How does a binder hold a surface made of strand edges and loops, where greasy side chains sit among histidines, charges and exposed backbone? It has to cover the nonpolar parts without stranding the polar ones. That was the problem this site on a cupin type-2 domain-containing protein, from the Terrabacteria group, posed for a nanobody.

The target: MFVGKGEPTPVEMIPGIFRKTMSTTAGMMLCEMTLRSGTHVPAHSHPHEQIGYVVSGSLRLRIGSEERRLDPGDAYGIPGGVEHEAWAEADTVLVEVFHPQREDYR

The starting nanobody: DVQLVESGGGLVQAGGSLGLSCAASGTISNRNPMGWYRQAPGKQREMVATSEYAGYTIYADSAKGRFTISRDNAKNTVYLQMNSLKPEDTAVYYCNYVELSASGQIKKYWGQGTQVTVSS

Modelled complex:
């Protein structure tokens, strides 16, 4: 299955943070995330493992006790159940993959 | 649970000013975003300004330089000062509070809205 960039509808998750659910298979889900500068994703965890890639912008990400600033081209991996928290230090675009797929994001 | 009550809307001439307020009742956290959305007739609801944790504020491009959000955590109240109003600012303005639980669940609370009408 192919998905054009204009086909998924953006969903505002929290103020200034948008998700486009791009593609979903039985075990995996790929999302594009758009975060306005100054937005914050409060600390949380979920059972789904998550990997991501910074397309543009600047993201400060805490995974458990470790925190890094991520620039375009950088990637991250968040094991299931691990608390994480993020801050967009610029207008930021991410690509994220979840396993298993997040049914609440369909 | 959380209830939000807006006030301060009304009719104003272009170039004028209005202040909106929204009082929250129930259990809220100053770590969660609280702010303002608006919906003009025939349009989708859009974010105007949001007060984030740690003093960050977010403004829609249309609001920057004209609107100022502030938050009084002791009163669980958020304010929107709107200056240099234009007819295109005419909309129902809604207060918003968003909880992100430790398990990552998002719950959104909305007020009933207050009408702002800007005449030319």
């Amino acid at each position: 299955m192919f998905v054009g960039k204009g086909e998924p509808t953006p969903v505002e998750m929290i103020p200034g943070i948008f998700r486009k659910t791009m593609s979903t298979t039985a075990g995996m889900m790929l999302c594009e995330m758009t975060l306005r500068s100054g937005t914050h994703v409060p600390a949380h965890s979920h059972p789904h493992e998550q990997i991501g890639y910074v397309v543009s912008g600047s993201l400060r990400l805490r995974i458990g006790s470790e925190e890094r600033r991520l620039d375009p081209g950088d990637a991250y991996g968040i094991p299931g159940g691990v608390e994480h928290e993020a801050w967009a230090e610029a207008d930021t675009v991410l690509v994220e993959v979840f396993h298993p797929q997040r049914e609440d994001y369909r | 649970d959380v209830q939000l009550v807006e006030s301060g809307g009304g009719l104003v001439q272009a170039g004028g000013s209005l202040g909106l307020s929204c009082a929250a009742s129930g259990t809220i956290s100053n770590r969660n975003p609280m702010g303002w959305y608006r919906q003009a007739p025939g349009k989708q609801r859009e974010m105007v300004a949001t007060s984030e944790y740690a003093g960050y504020t977010i403004y829609a491009d249309s609001a920057k330089g004209r609107f100022t959000i502030s938050r009084d955590n002791a009163k669980n109240t958020v304010y929107l000062q709107m200056n240099s109003l234009k007819p295109e600012d005419t909309a129902v303005y809604y207060c918003n509070y968003v909880e992100l639980s430790a398990s990552g669940q998002i719950k959104k609370y909305w007020g009933q809205g207050t009408q702002v009408t800007v005449s030319s």

Every structure and binding outcome here came from computer prediction, and none from an experiment. Residues are numbered sequentially along each chain, not by an antibody scheme.

In the starting model, the nanobody's third binding loop, CDR3, lay against the target's Met13 to Pro15 and Val41 to Ser45, while CDR2 ran from the target's Arg36 to His40. Each mutant was built on the best design so far, the baseline, and compared with it.

## Mutant 1: position 108

Tyrosine in place of Lys108 was a probable impairment, and a large one. This CDR3 lysine had hydrogen-bonded to the backbone of the target's Glu12 and Met13. The mutant had no reliable pose to inspect, but a rigid ring presumably could not imitate a flexible amine reaching for carbonyl oxygens.

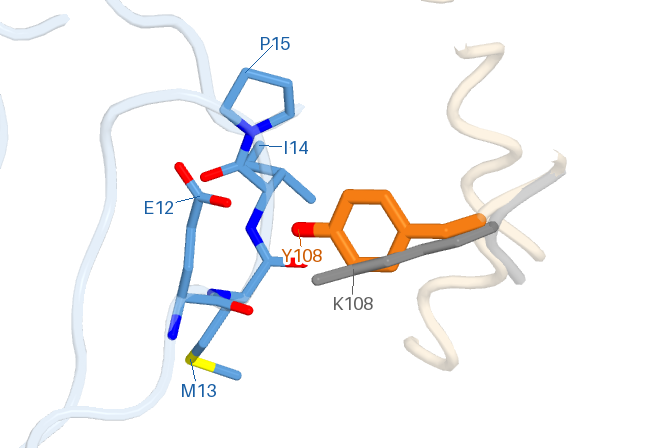
Tyrosine (orange) in place of Lys108 (gray), laid onto the baseline pose near the target's Glu12 to Pro15 (blue). Only one of the repeated predictions is pictured each time, with dashes for its possible hydrogen bonds; only those that persist from model to model count as bonds in the text.

## Mutant 2: positions 56, 96 and 106

Proline in place of Tyr56, leucine in place of Asn96 and threonine in place of Ile106 were predicted to be very unfavorable for binding, and left the pose uncertain. Only Ile106 had made substantial contact, against the target's Met13 and Ile14. Threonine offers less nonpolar surface, though any of the changes could have been responsible.

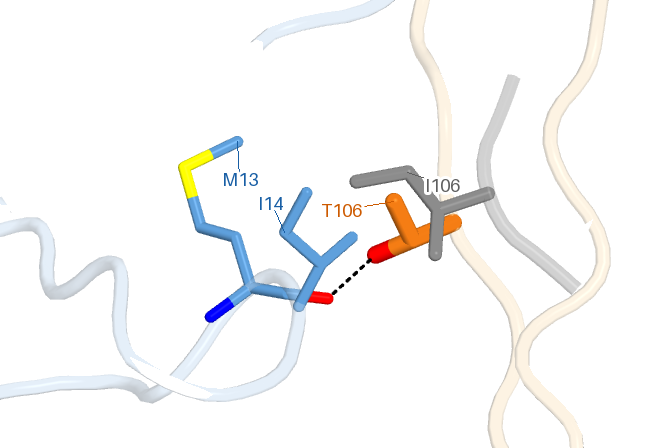
Threonine in place of Ile106, beside the target's Met13 and Ile14.

## Mutant 3: positions 53, 59 and 104

Phenylalanine in place of Tyr53, aspartate in place of Tyr59 and lysine in place of Gly104 yielded a binder expected to grip far less firmly. Tyr53 had rested on the target's His40, Tyr59 had made a backbone hydrogen bond to its Arg36, and Gly104 had grazed its His44 and Ser45. Without a dependable pose, the cause stayed open.

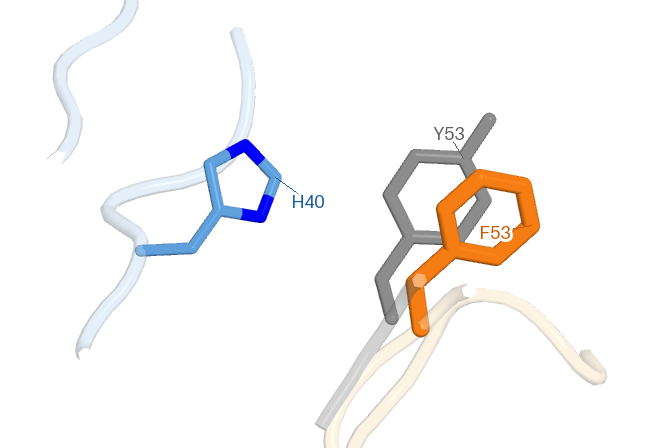
Phenylalanine in place of Tyr53, laid onto the baseline pose near the target's His40.

## Mutant 4: position 100

Lysine in place of Leu100 was a probable major setback, with no convincing placement on the target. This CDR3 leucine had nestled against the target's Val41, Pro42 and His44. Burying a charge on that largely nonpolar patch would likely be costly.

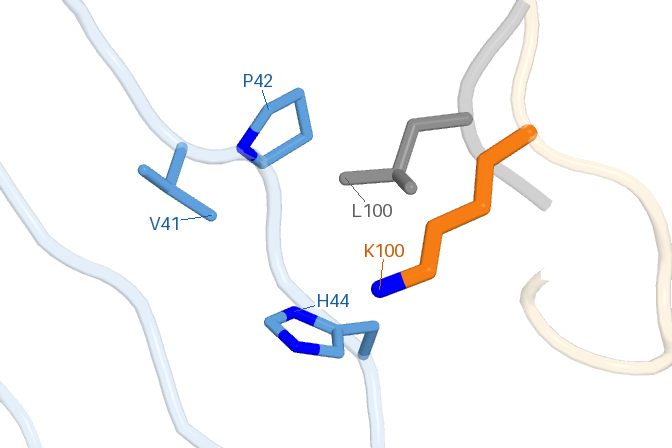
Lysine in place of Leu100, laid onto the baseline pose near the target's Val41, Pro42 and His44.

## Mutant 5: positions 50, 100 and 106

Asparagine in place of Thr50, tyrosine in place of Leu100 and glutamine in place of Ile106 had a strongly unfavorable predicted effect. Thr50 had packed against the target's Pro15, so every change put a polar tip on a packing contact. That may explain why no trustworthy complex emerged.

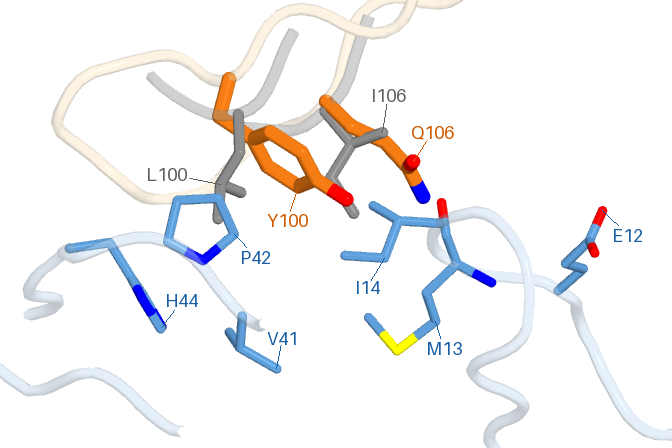
Tyrosine in place of Leu100 and glutamine in place of Ile106, laid onto the baseline pose near the target's Glu12 to Ile14, Val41, Pro42 and His44.

## Mutant 6: position 52

Threonine in place of Glu52 gave a binder predicted to hold far more firmly. The CDR2 glutamate had only skimmed the target's Pro15 and Gly38 to His40, whereas threonine hydrogen-bonded to the backbone of Gly38. Trading an idle charge for a short, satisfied polar group apparently outweighed losing the salt bridge from the binder's Asp61 to the target's Arg36. This became the baseline.

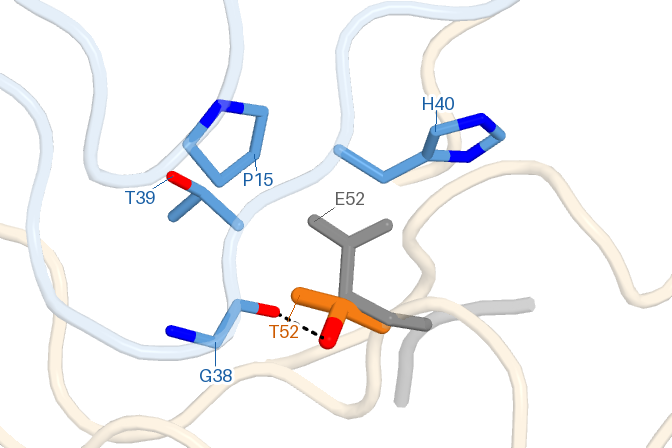
Threonine in place of Glu52, with the target's Pro15, Gly38, Thr39 and His40.

## Mutant 7: position 106

Phenylalanine in place of Ile106 was a probable severe impairment, and the pose became unreliable. Both side chains are hydrophobic, so the packing against the target's Met13 and Ile14 seemed to depend on shape as well.

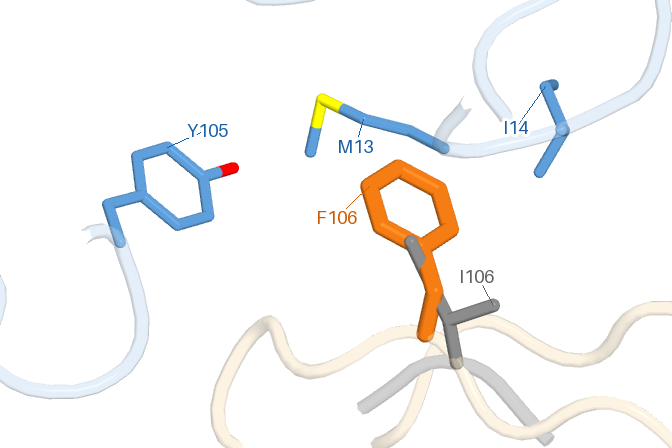
Phenylalanine in place of Ile106, near the target's Met13, Ile14 and Tyr105.

## Mutant 8: position 96

Tryptophan in place of Asn96 was computed to be highly unfavorable, with no credible docking. The asparagine, at the base of CDR3, had only brushed the target's Pro15. A light contact need not mean spare room for an indole ring.

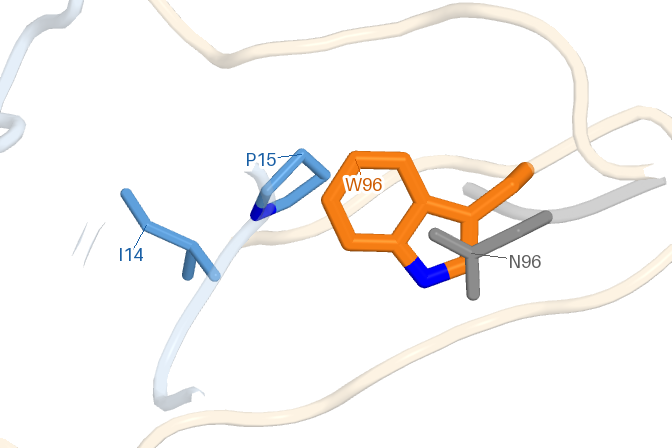
Tryptophan in place of Asn96, near the target's Ile14 and Pro15.

## Mutant 9: positions 33, 58 and 100

Alanine in place of Pro33, valine in place of Ile58 and threonine in place of Leu100 produced a much weaker predicted grip and no settled pose. The original residues had covered the target's Pro15, Thr39 and the patch around Pro42, respectively. All the replacements were smaller, so their combined packing may have been too thin.

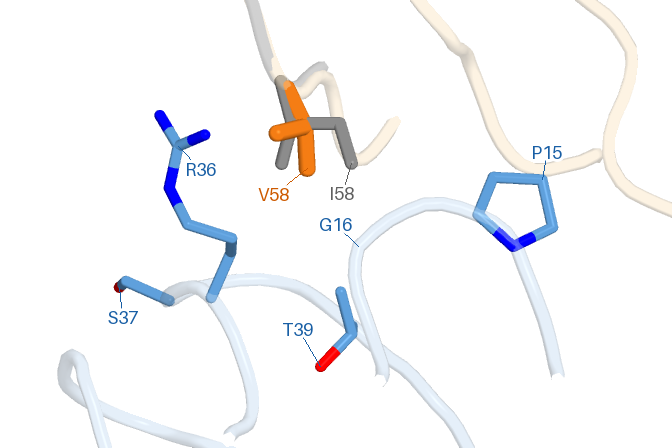
Valine in place of Ile58, laid onto the baseline pose near the target's Pro15, Arg36 and Thr39.

## Mutant 10: position 100

Isoleucine in place of Leu100 was a probable improvement. The side chain kept the target's Pro42 and exchanged Val41 and His44 for Ile14, while the binder's Ile58 gained contact with the target's Pro15. Branching nearer the backbone perhaps let it bridge two nonpolar stretches. Ile100 joined Thr52 in the baseline.

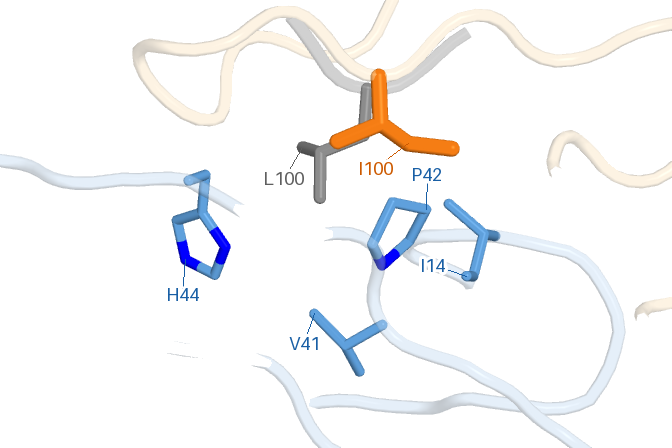
Isoleucine in place of Leu100, among the target's Ile14, Val41, Pro42 and His44.

## Mutant 11: position 52

Glutamate in place of Thr52, a reversion, was predicted to be very unfavorable. The glutamate now touched and hydrogen-bonded to the target's His40, and the Asp61 salt bridge returned. But the bond to the target's Gly38 was gone, the binder's Ile58 left Pro15, and its Tyr53 ceded the target's Trp87 to Tyr56. The new contacts evidently did not compensate.

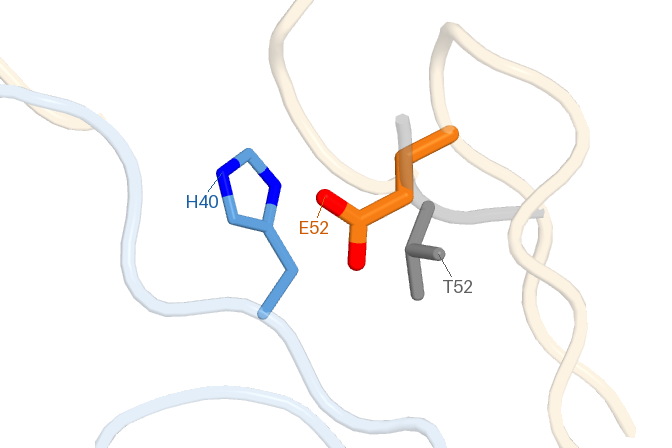
Glutamate in place of Thr52, with the old binder laid onto the new pose, beside the target's His40.

## Mutant 12: position 53

Threonine in place of Tyr53 made a binder expected to grip less firmly. The CDR2 tyrosine had spanned the target's His40 and Trp87. Threonine kept His40 and added a hydrogen bond there, but seemed too short for Trp87. The binder's Ile58 also slipped off the target's Pro15.

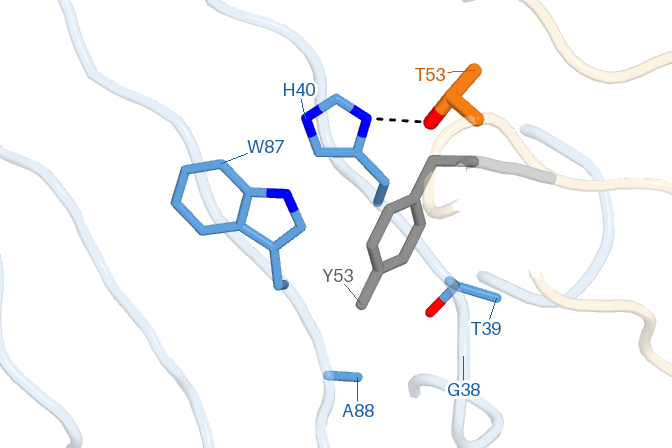
Threonine in place of Tyr53, near the target's His40 and Trp87.

## Mutant 13: position 104

Methionine in place of Gly104 was a probable heavy loss. It added CDR3 packing on the target's Val41 and His44, but CDR2 rearranged: the binder's Thr52 and Tyr56 let go of the target's Gly38, and Tyr56 replaced Tyr53 on Trp87. Although the Asp61 salt bridge returned, filling one space may have unseated the other loop.

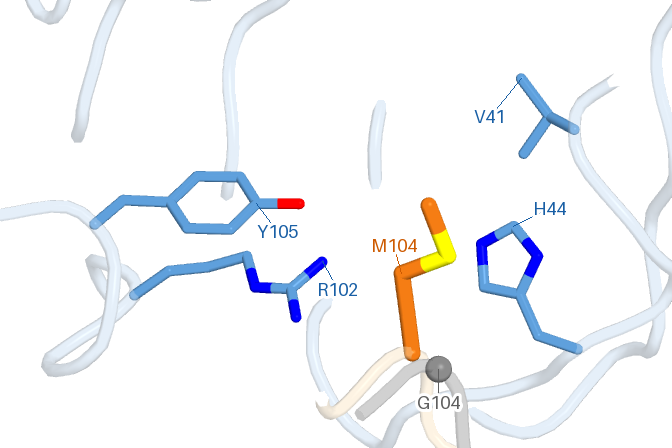
Methionine in place of Gly104, near the target's Val41 and His44.

## Mutant 14: position 53

Arginine in place of Tyr53 had an unfavorable computed effect. It touched the target's His40 but missed Trp87, so length alone apparently could not replace the ring. The binder regained the Asp61 salt bridge while losing Thr52's hydrogen bond and Ile58's contact with the target's Pro15.

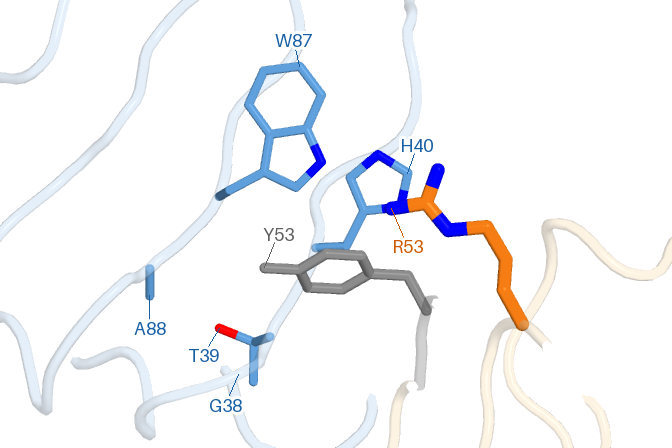
Arginine in place of Tyr53, near the target's His40 and Trp87.

## Mutant 15: position 56

Glutamine in place of Tyr56 loosened the predicted grip. The CDR2 tyrosine had lain against the target's Gly38, which glutamine hardly reached. Glycine leaves its backbone exposed, and a flat ring probably covered it better.

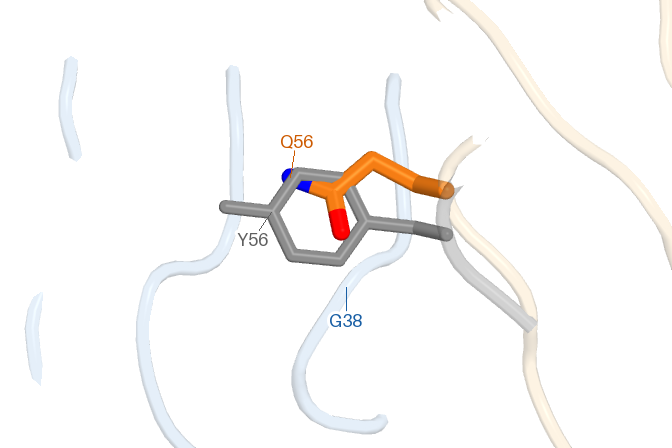
Glutamine in place of Tyr56, beside the target's Gly38.

## Mutant 16: positions 59, 103 and 104

Phenylalanine in place of Tyr59, proline in place of Ser103 and alanine in place of Gly104 were a probable serious impairment, leaving no believable pose. Tyr59's backbone bond to the target's Arg36 needed no hydroxyl. The other changes, skirting the target's His44 to His46, may have stiffened the turn beside the binder's Ala102, which paired backbone to backbone with the target's Ser45. None was tested alone.

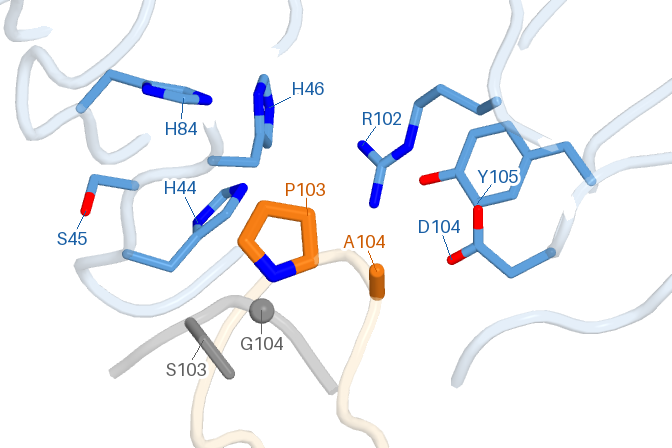
Proline in place of Ser103 and alanine in place of Gly104, laid onto the baseline pose near the target's His44 to His46.

## Mutant 17: position 53

Leucine in place of Tyr53 was predicted to be unfavorable. Like threonine and arginine, it kept the target's His40 and lost Trp87. The binder's Tyr56 picked up the target's Trp87 and Arg60, and the Asp61 salt bridge returned, but Thr52's hydrogen bond broke. In this baseline, tyrosine seemed best at spanning both target rings.

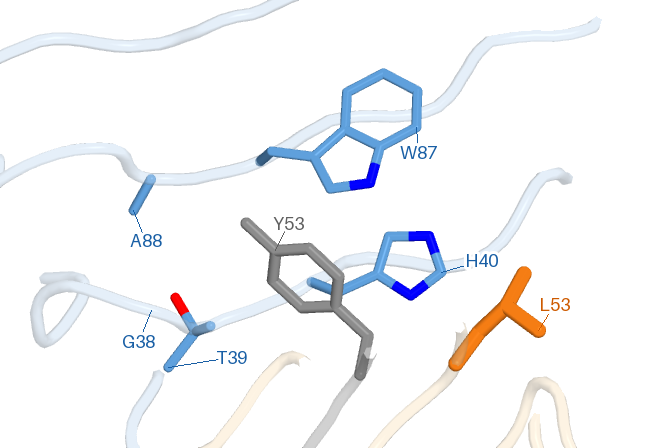
Leucine in place of Tyr53, near the target's His40 and Trp87.

## Mutant 18: position 96

Aspartate in place of Asn96 yielded a binder modelled to hold far less firmly. It still only grazed the target's Pro15, but the binder's Tyr37 and Ile58 both left that proline, Ile58 gaining the target's Arg36. With size nearly unchanged, a charge beside a nonpolar contact was the likely trouble.

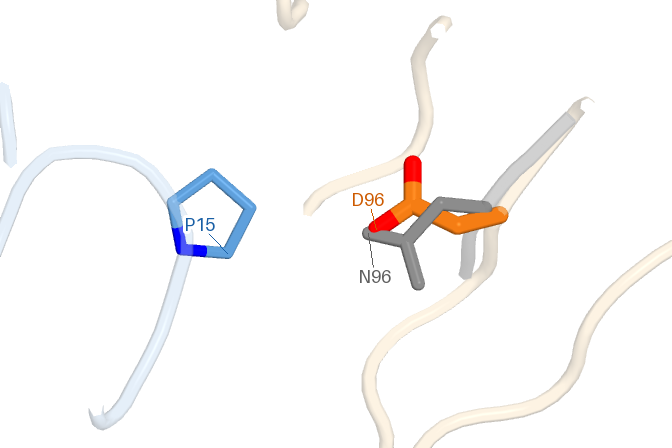
Aspartate in place of Asn96, beside the target's Pro15.

## Mutant 19: positions 33, 52 and 104

Phenylalanine in place of Pro33, glutamate in place of Thr52 and methionine in place of Gly104 were a probable improvement. In CDR1, the proline had touched the target's Pro15, while phenylalanine covered Ile14, Pro15 and Pro42. Glu52 exchanged the bond to the target's Gly38 for one to His40, and Met104 lay against its His44.

Elsewhere, the binder's Arg31 bonded to the backbone of the target's Ala43. Its Tyr56 took over His40 and Trp87 from Tyr53, hydrogen-bonding to the tryptophan, and its Tyr37 left the target's Pro15.

Glu52 and Met104 had each been strongly unfavorable alone. Phe33 may have supported an arrangement that suited them, but it was never tested by itself, so the credit belongs to the combination.

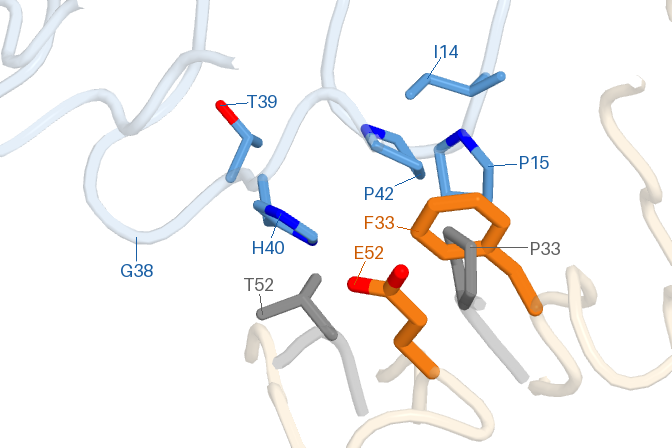
Phenylalanine in place of Pro33 and glutamate in place of Thr52, with the target's Ile14, Pro15, Gly38 to His40 and Pro42.

## What the target asks of a binder

That mutant was the best overall, with a confidently modelled interface and far better predicted binding than the start. It carried Phe33, Ile100 and Met104, with position 52 back at glutamate.

The final nanobody: DVQLVESGGGLVQAGGSLGLSCAASGTISNRNFMGWYRQAPGKQREMVATSEYAGYTIYADSAKGRFTISRDNAKNTVYLQMNSLKPEDTAVYYCNYVEISASMQIKKYWGQGTQVTVSS

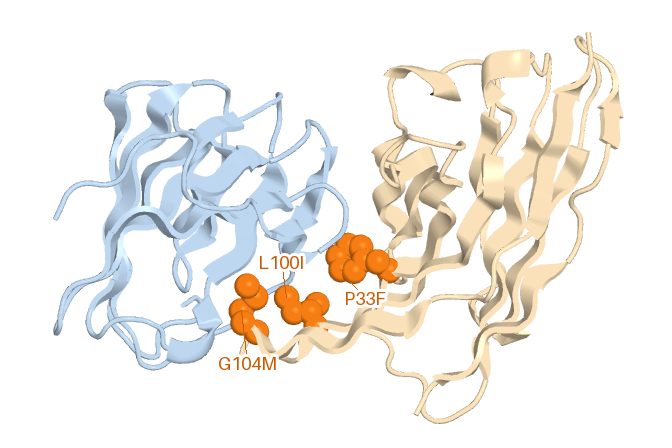
The final complex, with the target pale blue, the binder pale orange and side chains that differ from the start as orange spheres.

The predictions favored closely fitted nonpolar cover over the target's Met13, Ile14, Pro15 and Pro42, supplied by the binder's Phe33, Val98, Ile100 and Ile106. Around it they favored hydrogen bonds, from the binder's Lys108 and Tyr37 to the target's Glu12, and from its Ala102 and Arg31 to the backbone of the target's Ser45 and Ala43. They also favored a CDR2 tyrosine, at 53 or 56, across the target's His40 and Trp87.

Context mattered at binder positions 52 and 104. Threonine and glycine were preferred in single changes, and glutamate and methionine paid off only together with Phe33. The salt bridge to the target's Arg36 was a poor guide, appearing in favored and disfavored designs alike.

The predictions argued against charge at binder positions 96 and 100, bulky rings at 96, 106 and 108, and any new contact bought by loosening the cover on the target's Ile14 and Pro15 without replacing it.